# Pyruvoyl-dependent arginine decarboxylase AaxB and a helical minibinder: a case study in interface mutations

The target is the bacterial pyruvoyl-dependent arginine decarboxylase AaxB.

Target sequence: MEQTPNAVWASAGAAEGDTELNAFDNALLAAQVGNLNLIRISSVLPQNATVLDQPPQITPGSLVPTVYSVHVSARPGETVAAAVGIGVAEGSHGMIYESHGTSLDEVEASVRQMIDEGFARRGLCLKEVIVRSIEHKVERIGCAVAAVVLWWR

Starting binder sequence, the first parent: GRETLAEAVERIVRRVRRAAREIEDPEEIRRLLRAAFREIRREARRAKRRGELTLYQYERALEFIFFLFRELPGYEREFAEGFRELKRVLR

Modelled complex:
């Protein structure tokens, strides 16, 4: 990647499937990132990146830098949950974190804690926190995913 | 015992990594990558037939492929095609 992405978009999705991988693929589709090749990256938000309200226009099959979490379960009645958080900094780069588990409240709290700790450790000034999360009660095989895609506007 | 998908992909990636260090011709590297992804797809199909294509194994396999991707700048098209074809095995 020769240029730093200048836009980010956070989404979440959950779904059932006939297998773990089917449920994951279906959850990605529900999160509107299912037709992309997600390249998992580390946790840095580029300075001055625009946080989008709508999914960016990305050609299907593109290699897309993404921070994401996923939780899958084949136990009926279990909750699957995933969250992503964007910490926007004042005057510097920010951070992006993810968490997953079996409780929406816990994964959201975990992401907020990671943002606070990451900013404190780096001495960054936290301007804004954006969290996107989802939970899903499993019927057969369920999956929750949360993602922040990085792209060019 | 029986080699997991992640272990097979690690083996393939390490072999490709070693071979690529000795190749100067970009077209030879493209052929190497295409062959590697064919092997990876075969291993993924094998795991699927055995009921062993789990999310954990798939994610571990992707980690090895992404490591290789970062070491071979300039081959984004070959990796994009390889990822697209590998994802079709999920169906």

Nobody has made or tested any binder described here; the structures and the effects on binding are all computed predictions.

## Trial 1: A80→M

As a variant of the parent, A80→M is predicted to be a weaker binder of the target. A80 lies on the binder's helix 4, where its small side chain packs against the target's L63. With methionine there, the model no longer settles on a reliable placement, so the new contacts cannot be read. One plausible reason is size: the longer side chain may not fit where alanine does. The parent is unchanged.

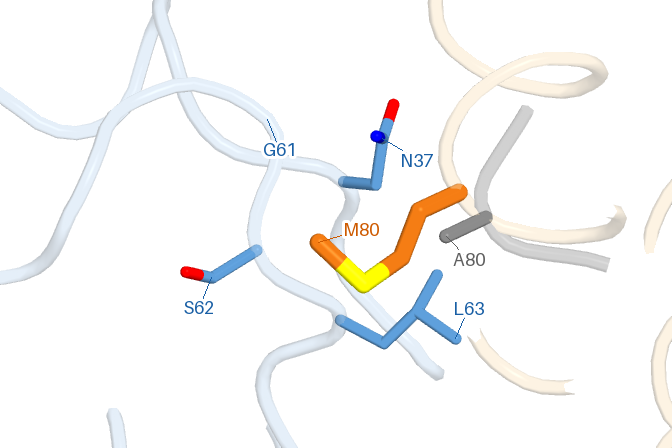
A80→M in close-up, with the old side chain in gray, the new one in orange and the target's N37, G61, S62 and L63 in blue. In every panel, a dashed line is a polar contact in that particular model; the discussion ignores those that don't recur across predictions.

## Trial 2: Y58→W

If Y58→W is applied to the binder, predicted binding goes down. Y58, on helix 3, packs against the target's L21. Tryptophan is also aromatic but larger, and the modelled complex with it is too uncertain to show what becomes of that contact. The contacts therefore leave the loss unexplained. Tyrosine stays in the parent.

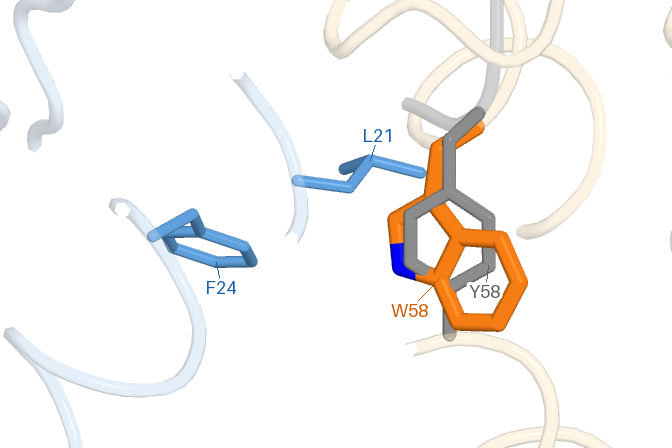
Y58→W in close-up, with the target's L21 and F24.

## Trial 3: E76→F

Against the target, the E76→F variant is predicted to perform worse than the parent. E76, on helix 4, makes only marginal contact with the target's L63. Phenylalanine might seem a natural partner for a leucine, yet the model finds no dependable arrangement for the variant. Exchanging a charged side chain for a bulky aromatic one may disturb this edge of the interface, though the contacts cannot confirm it. The parent keeps E76.

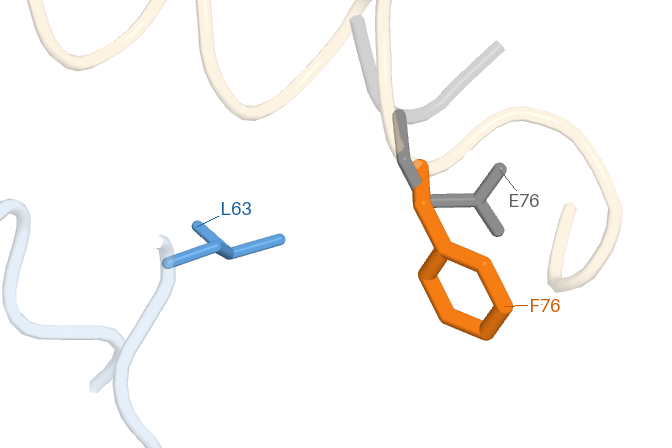
E76→F in close-up, with the target's L63.

## Trial 4: L55→N

As a variant of the parent, L55→N is predicted to be a weaker binder of the target. L55 begins helix 3 and does two jobs: its backbone hydrogen-bonds to the target's E20, and its side chain packs among L21, F24, V70 and V72. The variant's pose is unreliable, so the fate of each contact is unknown. Polarity is the likely problem, since asparagine is a poor match for that nonpolar group. L55 remains in the parent.

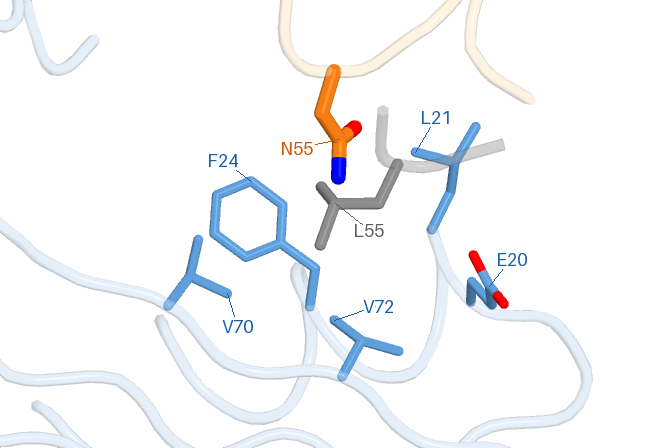
L55→N in close-up, with the target's E20, L21, F24, V70 and V72.

## Trial 5: Y56→A with F66→E

If Y56→A and F66→E are applied together, predicted binding goes up. Both positions are on helix 3. Y56 has no steady contact with the target before or after its mutation. Residue 66 packs on the target's I39 both as phenylalanine and as glutamate, while the neighboring E59 loses its hydrogen bond to the target's Y68. These contacts do not account for the gain, and the pair was not separated, so neither mutation can claim it. Both enter the parent.

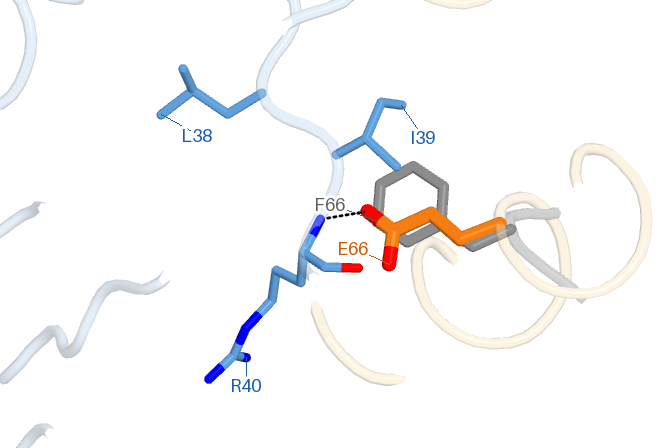
F66→E in close-up, with the target's L38, I39 and R40.

## Trial 6: E59→L

Against the target, the E59→L variant is predicted to perform far better than the parent. E59, on helix 3, forms a salt bridge with the target's R40; L59 gives that up and packs on the target's F24 instead. On helix 4, K87 also loses its salt bridge with D25 and its hydrogen bond to the backbone of G34. The gain thus comes despite fewer polar contacts. A likely reason is that a nonpolar side chain suits the neighborhood of F24 better than a charged one. L59 joins the parent.

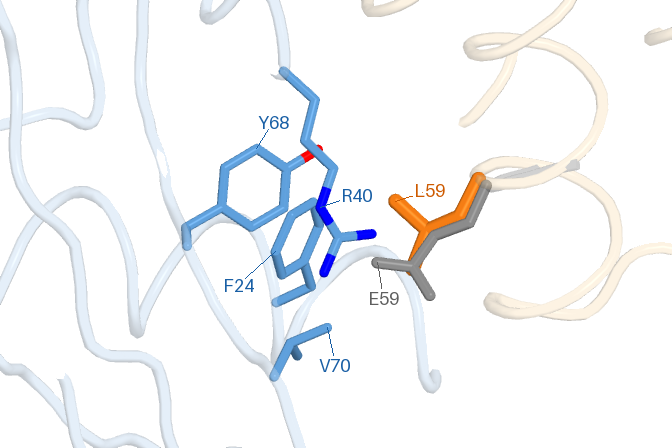
E59→L in close-up, with the target's F24, R40, Y68 and V70.

## Trial 7: E66→K

As a variant of the parent, E66→K is predicted to be a far weaker binder of the target. The new lysine still packs on the target's I39, as the glutamate did, but the binder's R70 loses its hydrogen bond to the backbone of R40. The mutation reverses the charge at residue 66, and a positive side chain is probably unwelcome so near the target's positive R40. The parent retains E66.

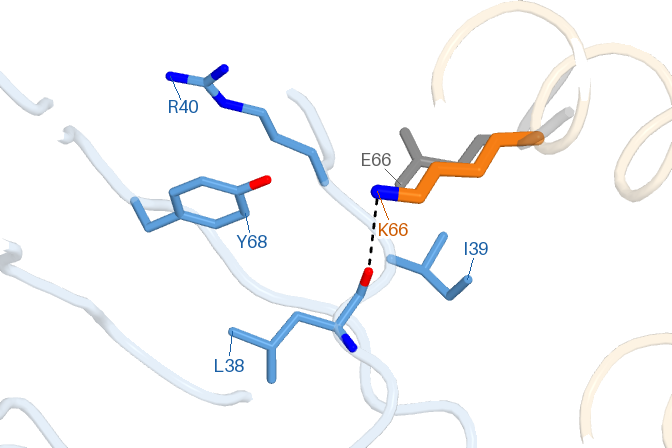
E66→K in close-up, with the target's L38, I39, R40 and Y68.

## Trial 8: Y58→W

If Y58→W is applied to this parent, which now carries A56, L59 and E66, predicted binding stays flat. This time the pose is clear, and W58 packs on the target's L21 just as Y58 does. One aromatic side chain seems able to stand in for the other here. Why the same mutation costs binding in the starting design is not evident from the contacts. With no gain to carry forward, Y58 stays.

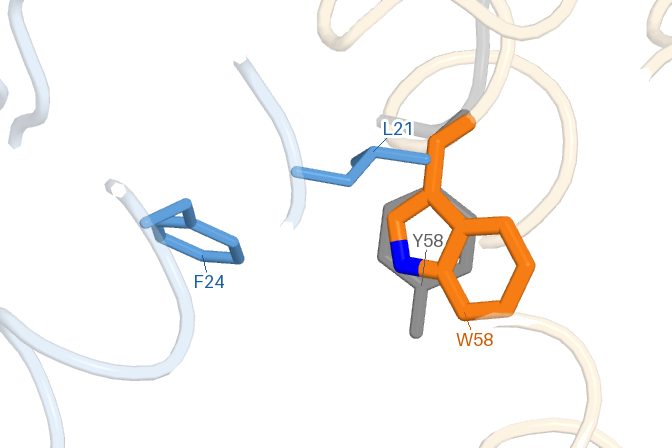
Y58→W in close-up, in the newer parent, with the target's L21 and F24.

## Trial 9: A19→E

Against the target, the A19→E variant is predicted to perform on par with the parent. A19 is on helix 1 and has no steady contact with the target; nor does E19. The flat result fits a position away from the interface, where even a new charge has little to act on. The parent keeps A19.

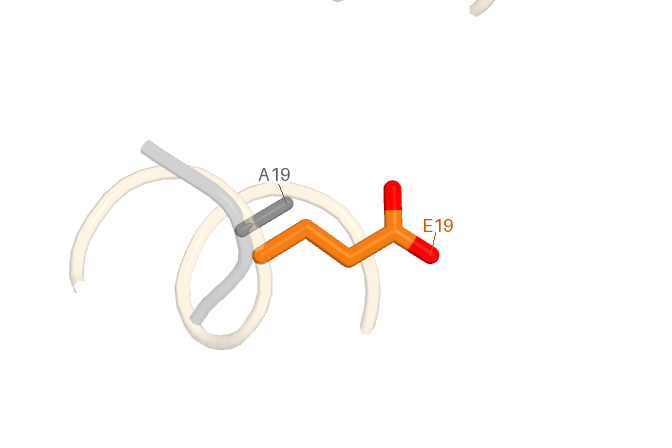
A19→E in close-up, with no target residue near enough to be drawn.

## Trial 10: T54→Q with L55→F

As a variant of the parent, the T54→Q and L55→F double mutant is predicted to be a far weaker binder of the target. T54, in the loop before helix 3, only grazes E20 and L21, and Q54 has no steady contact. F55 still packs on E20, L21, F24 and V72, and adds V70, but its backbone hydrogen bond to E20 is gone. Elsewhere the variant gains contacts with R40, including a salt bridge from the binder's E63. The tally does not explain so large a loss, and the two mutations cannot be told apart. Neither is kept.

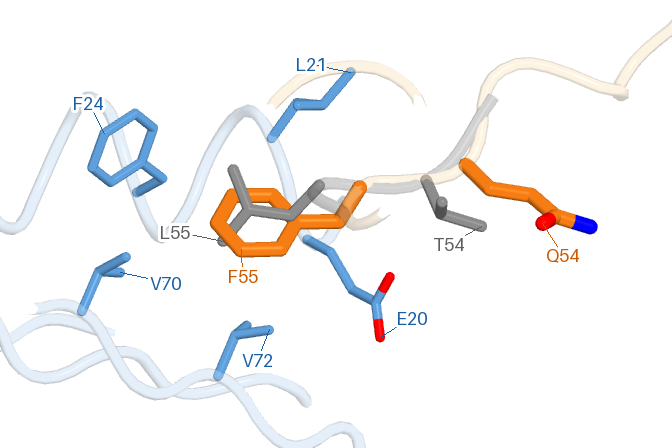
T54→Q and L55→F in close-up, with the target's E20, L21, F24, V70 and V72.

## Trial 11: L55→K

If L55→K is applied to the binder, predicted binding goes down, and by a large margin. The parent's leucine packs on the target's E20, L21, F24 and V72, while its backbone hydrogen-bonds to E20. No trustworthy pose emerges for the lysine variant. The presence of E20 might suggest a welcome for positive charge, but the nonpolar residues around it probably make a charged side chain costly. L55 stays.

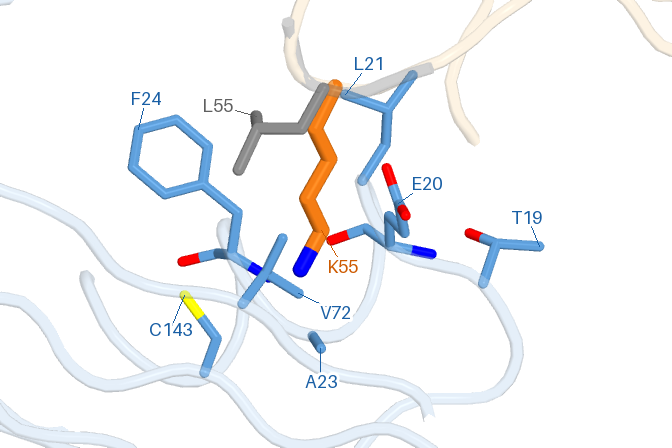
L55→K in close-up, the variant laid onto the earlier design's pose, with the target's T19, E20, L21, A23, F24, V72 and C143.

## Trial 12: L55→W

Against the target, the L55→W variant is predicted to perform far worse than the parent. Tryptophan is largely nonpolar, so polarity alone is an unlikely culprit. Its bulk is the likelier one: the space that leucine fills between E20, L21, F24 and V72 may be too small for it. The model gives no reliable pose with which to check this. The parent keeps leucine.

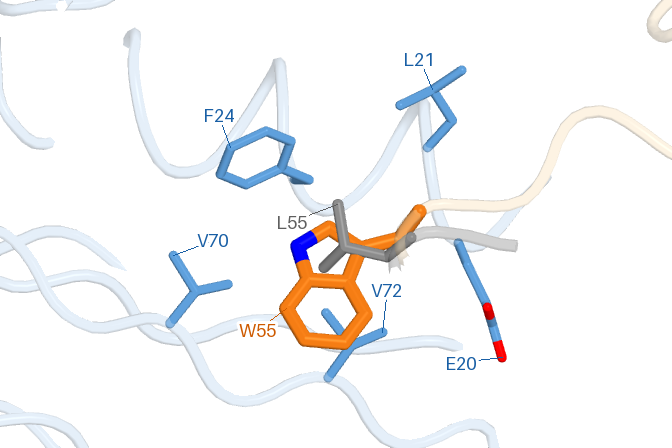
L55→W in close-up, with the target's E20, L21, F24, V70 and V72.

## Trial 13: R84→T

As a variant of the parent, R84→T is predicted to be a stronger binder of the target. R84, on helix 4, only brushes the target's N37, whereas T84 hydrogen-bonds to it. The binder's L90 also comes to pack on F24 and D25. In exchange, L55 loses its packing on E20, and K87 its hydrogen bond to the backbone of L36. A short polar side chain appears to suit N37 better than a long charged one. T84 joins the parent.

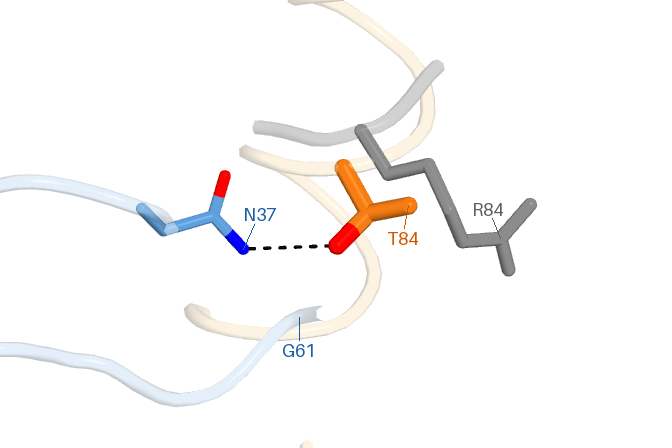
R84→T in close-up, with the target's N37 and G61.

## Trial 14: L55→S

If L55→S is applied to the binder, predicted binding drops sharply. S55 keeps the backbone hydrogen bond to the target's E20 and even adds another hydrogen bond to that residue. What disappears is leucine's packing on L21, F24 and V72, along with L90's contacts with F24 and D25. Serine is small and polar, so it probably cannot replace the lost nonpolar contact. The parent is unchanged.

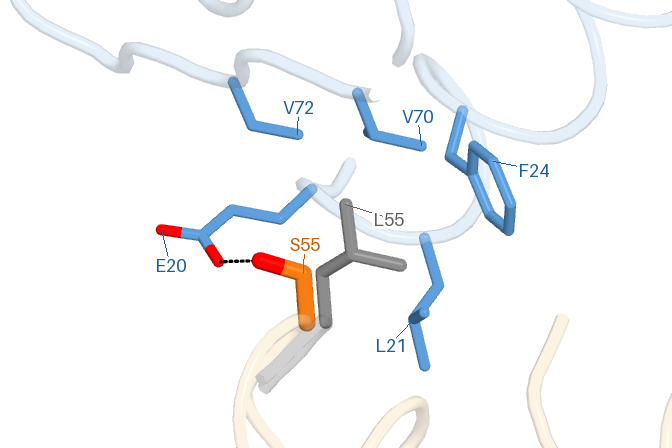
L55→S in close-up, with the target's E20, L21, F24, V70 and V72.

## Trial 15: E76→P

Against the target, the E76→P variant is predicted to perform far worse than the parent. In this parent E76 packs on the target's L63; P76 has no steady contact, the whole binder shifts in the model, and L90 loses F24 and D25. Proline has neither glutamate's reach nor its charge, and its rigid ring restricts the backbone, any of which might contribute. E76 is retained.

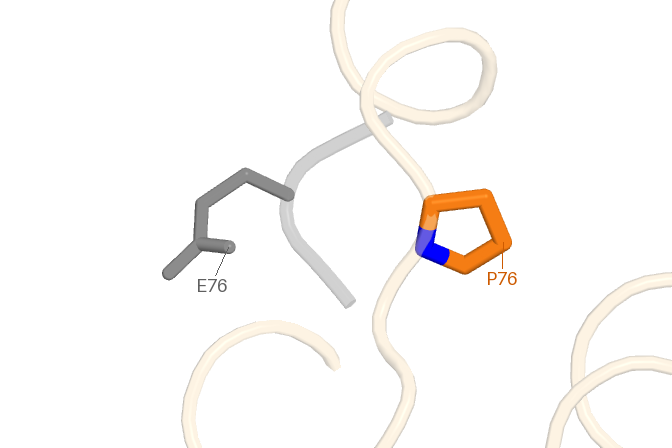
E76→P in close-up, the old binder laid onto the new pose, with no target residue near enough to be drawn.

## Trial 16: F83→M

As a variant of the parent, F83→M is predicted to be an equally effective binder of the target. F83, on helix 4, packs on N37, I39 and L63; M83 keeps the first two and loses L63. L90 also lets go of F24 and D25, while E66 gains a hydrogen bond to the backbone of R40, and K87 gains them to the backbones of G34 and L36. These gains and losses may roughly cancel, as both side chains are large and nonpolar. F83 stays in the parent.

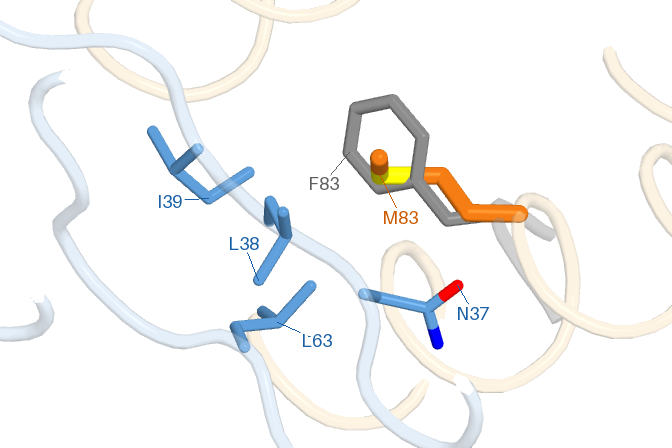
F83→M in close-up, with the target's N37, L38, I39 and L63.

## Trial 17: F69→Y with A80→Y

If F69→Y and A80→Y are applied together, predicted binding goes down. Y69, on helix 3, still packs on I39 and L63, as F69 does. The change is greater on helix 4: Y80 gives up the backbone hydrogen bond to N37 and the packing on L63, reaching instead to the backbone of P60 and to G61. E76 loses L63 as well. The size of Y80 is a plausible cause, but the mutations came as a pair, so F69→Y may share the blame. The parent keeps F69 and A80.

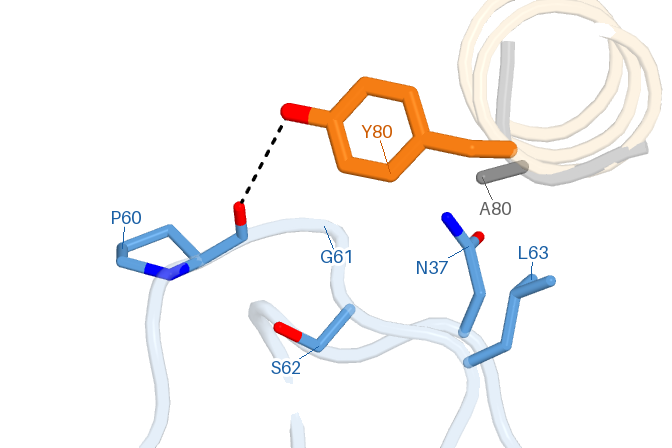
A80→Y in close-up, with the target's N37, P60, G61, S62 and L63.

## Trial 18: T84→L

Against the target, the T84→L variant is predicted to perform worse than the parent. L84 barely meets N37 and cannot make threonine's hydrogen bond to it. L90 loses F24 and D25, although K87 regains a salt bridge with D25 and a hydrogen bond to the backbone of G34. Those polar gains evidently do not compensate in the prediction. Leucine's lack of polarity is the likely weakness beside N37. T84 stays.

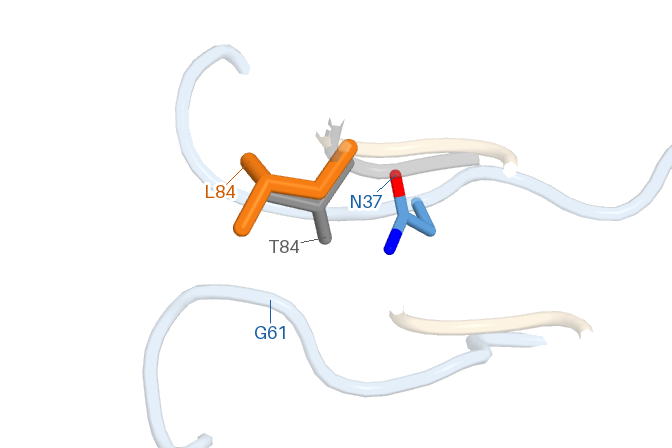
T84→L in close-up, with the target's N37 and G61.

## The best design

The best design is the parent that emerges from trial 13, carrying Y56→A, F66→E, E59→L and R84→T. It is predicted to bind far better than the starting binder.

Best binder sequence: GRETLAEAVERIVRRVRRAAREIEDPEEIRRLLRAAFREIRREARRAKRRGELTLAQYLRALEFIEFLFRELPGYEREFAEGFTELKRVLR

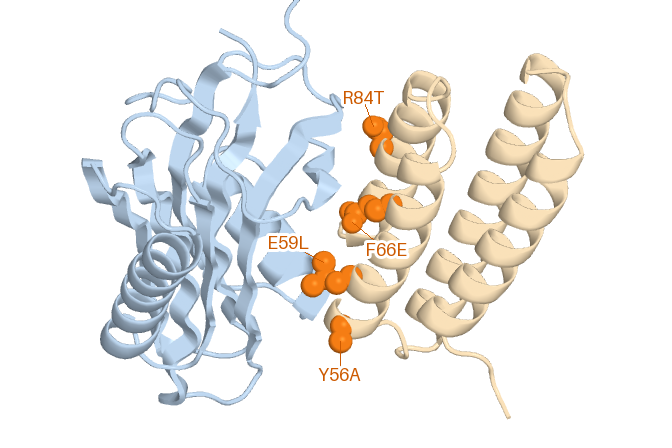
The whole complex, with the target in pale blue, the binder in pale orange and the side chains that differ from the starting binder as orange spheres.

## What this target wants from a binder

The predictions favor a nonpolar core on helix 3 facing the target's L21, F24 and V72. Position 55 is the most demanding: leucine is preferred to asparagine, lysine, tryptophan and serine, and to phenylalanine in a variant that also changed T54. Hydrogen bonds to E20 do not make up for the loss of its side chain. At position 59, leucine facing F24 is favored over glutamate, even at the cost of a salt bridge with R40. Position 58 calls for an aromatic side chain against L21; tyrosine is the safer choice, since tryptophan matches it in only one of two backgrounds.

Near R40, position 66 favors glutamate over lysine. Whether glutamate also beats the original phenylalanine is less certain, because that change came with Y56→A.

On helix 4, position 84 favors a short side chain that can hydrogen-bond to N37; arginine and leucine both do worse. Position 80, beside L63, seems to need something small: methionine is predicted to weaken binding, as is tyrosine when paired with F69→Y. Position 76 favors glutamate over phenylalanine or proline, for reasons the contacts only partly show. Position 83 accepts either phenylalanine or methionine against N37 and I39.

The things to avoid, then, are polar or oversized side chains at 55, positive charge at 66 and bulk at 80. A longer list of contacts is no guarantee either: several variants gain polar contacts and are still predicted to bind less well.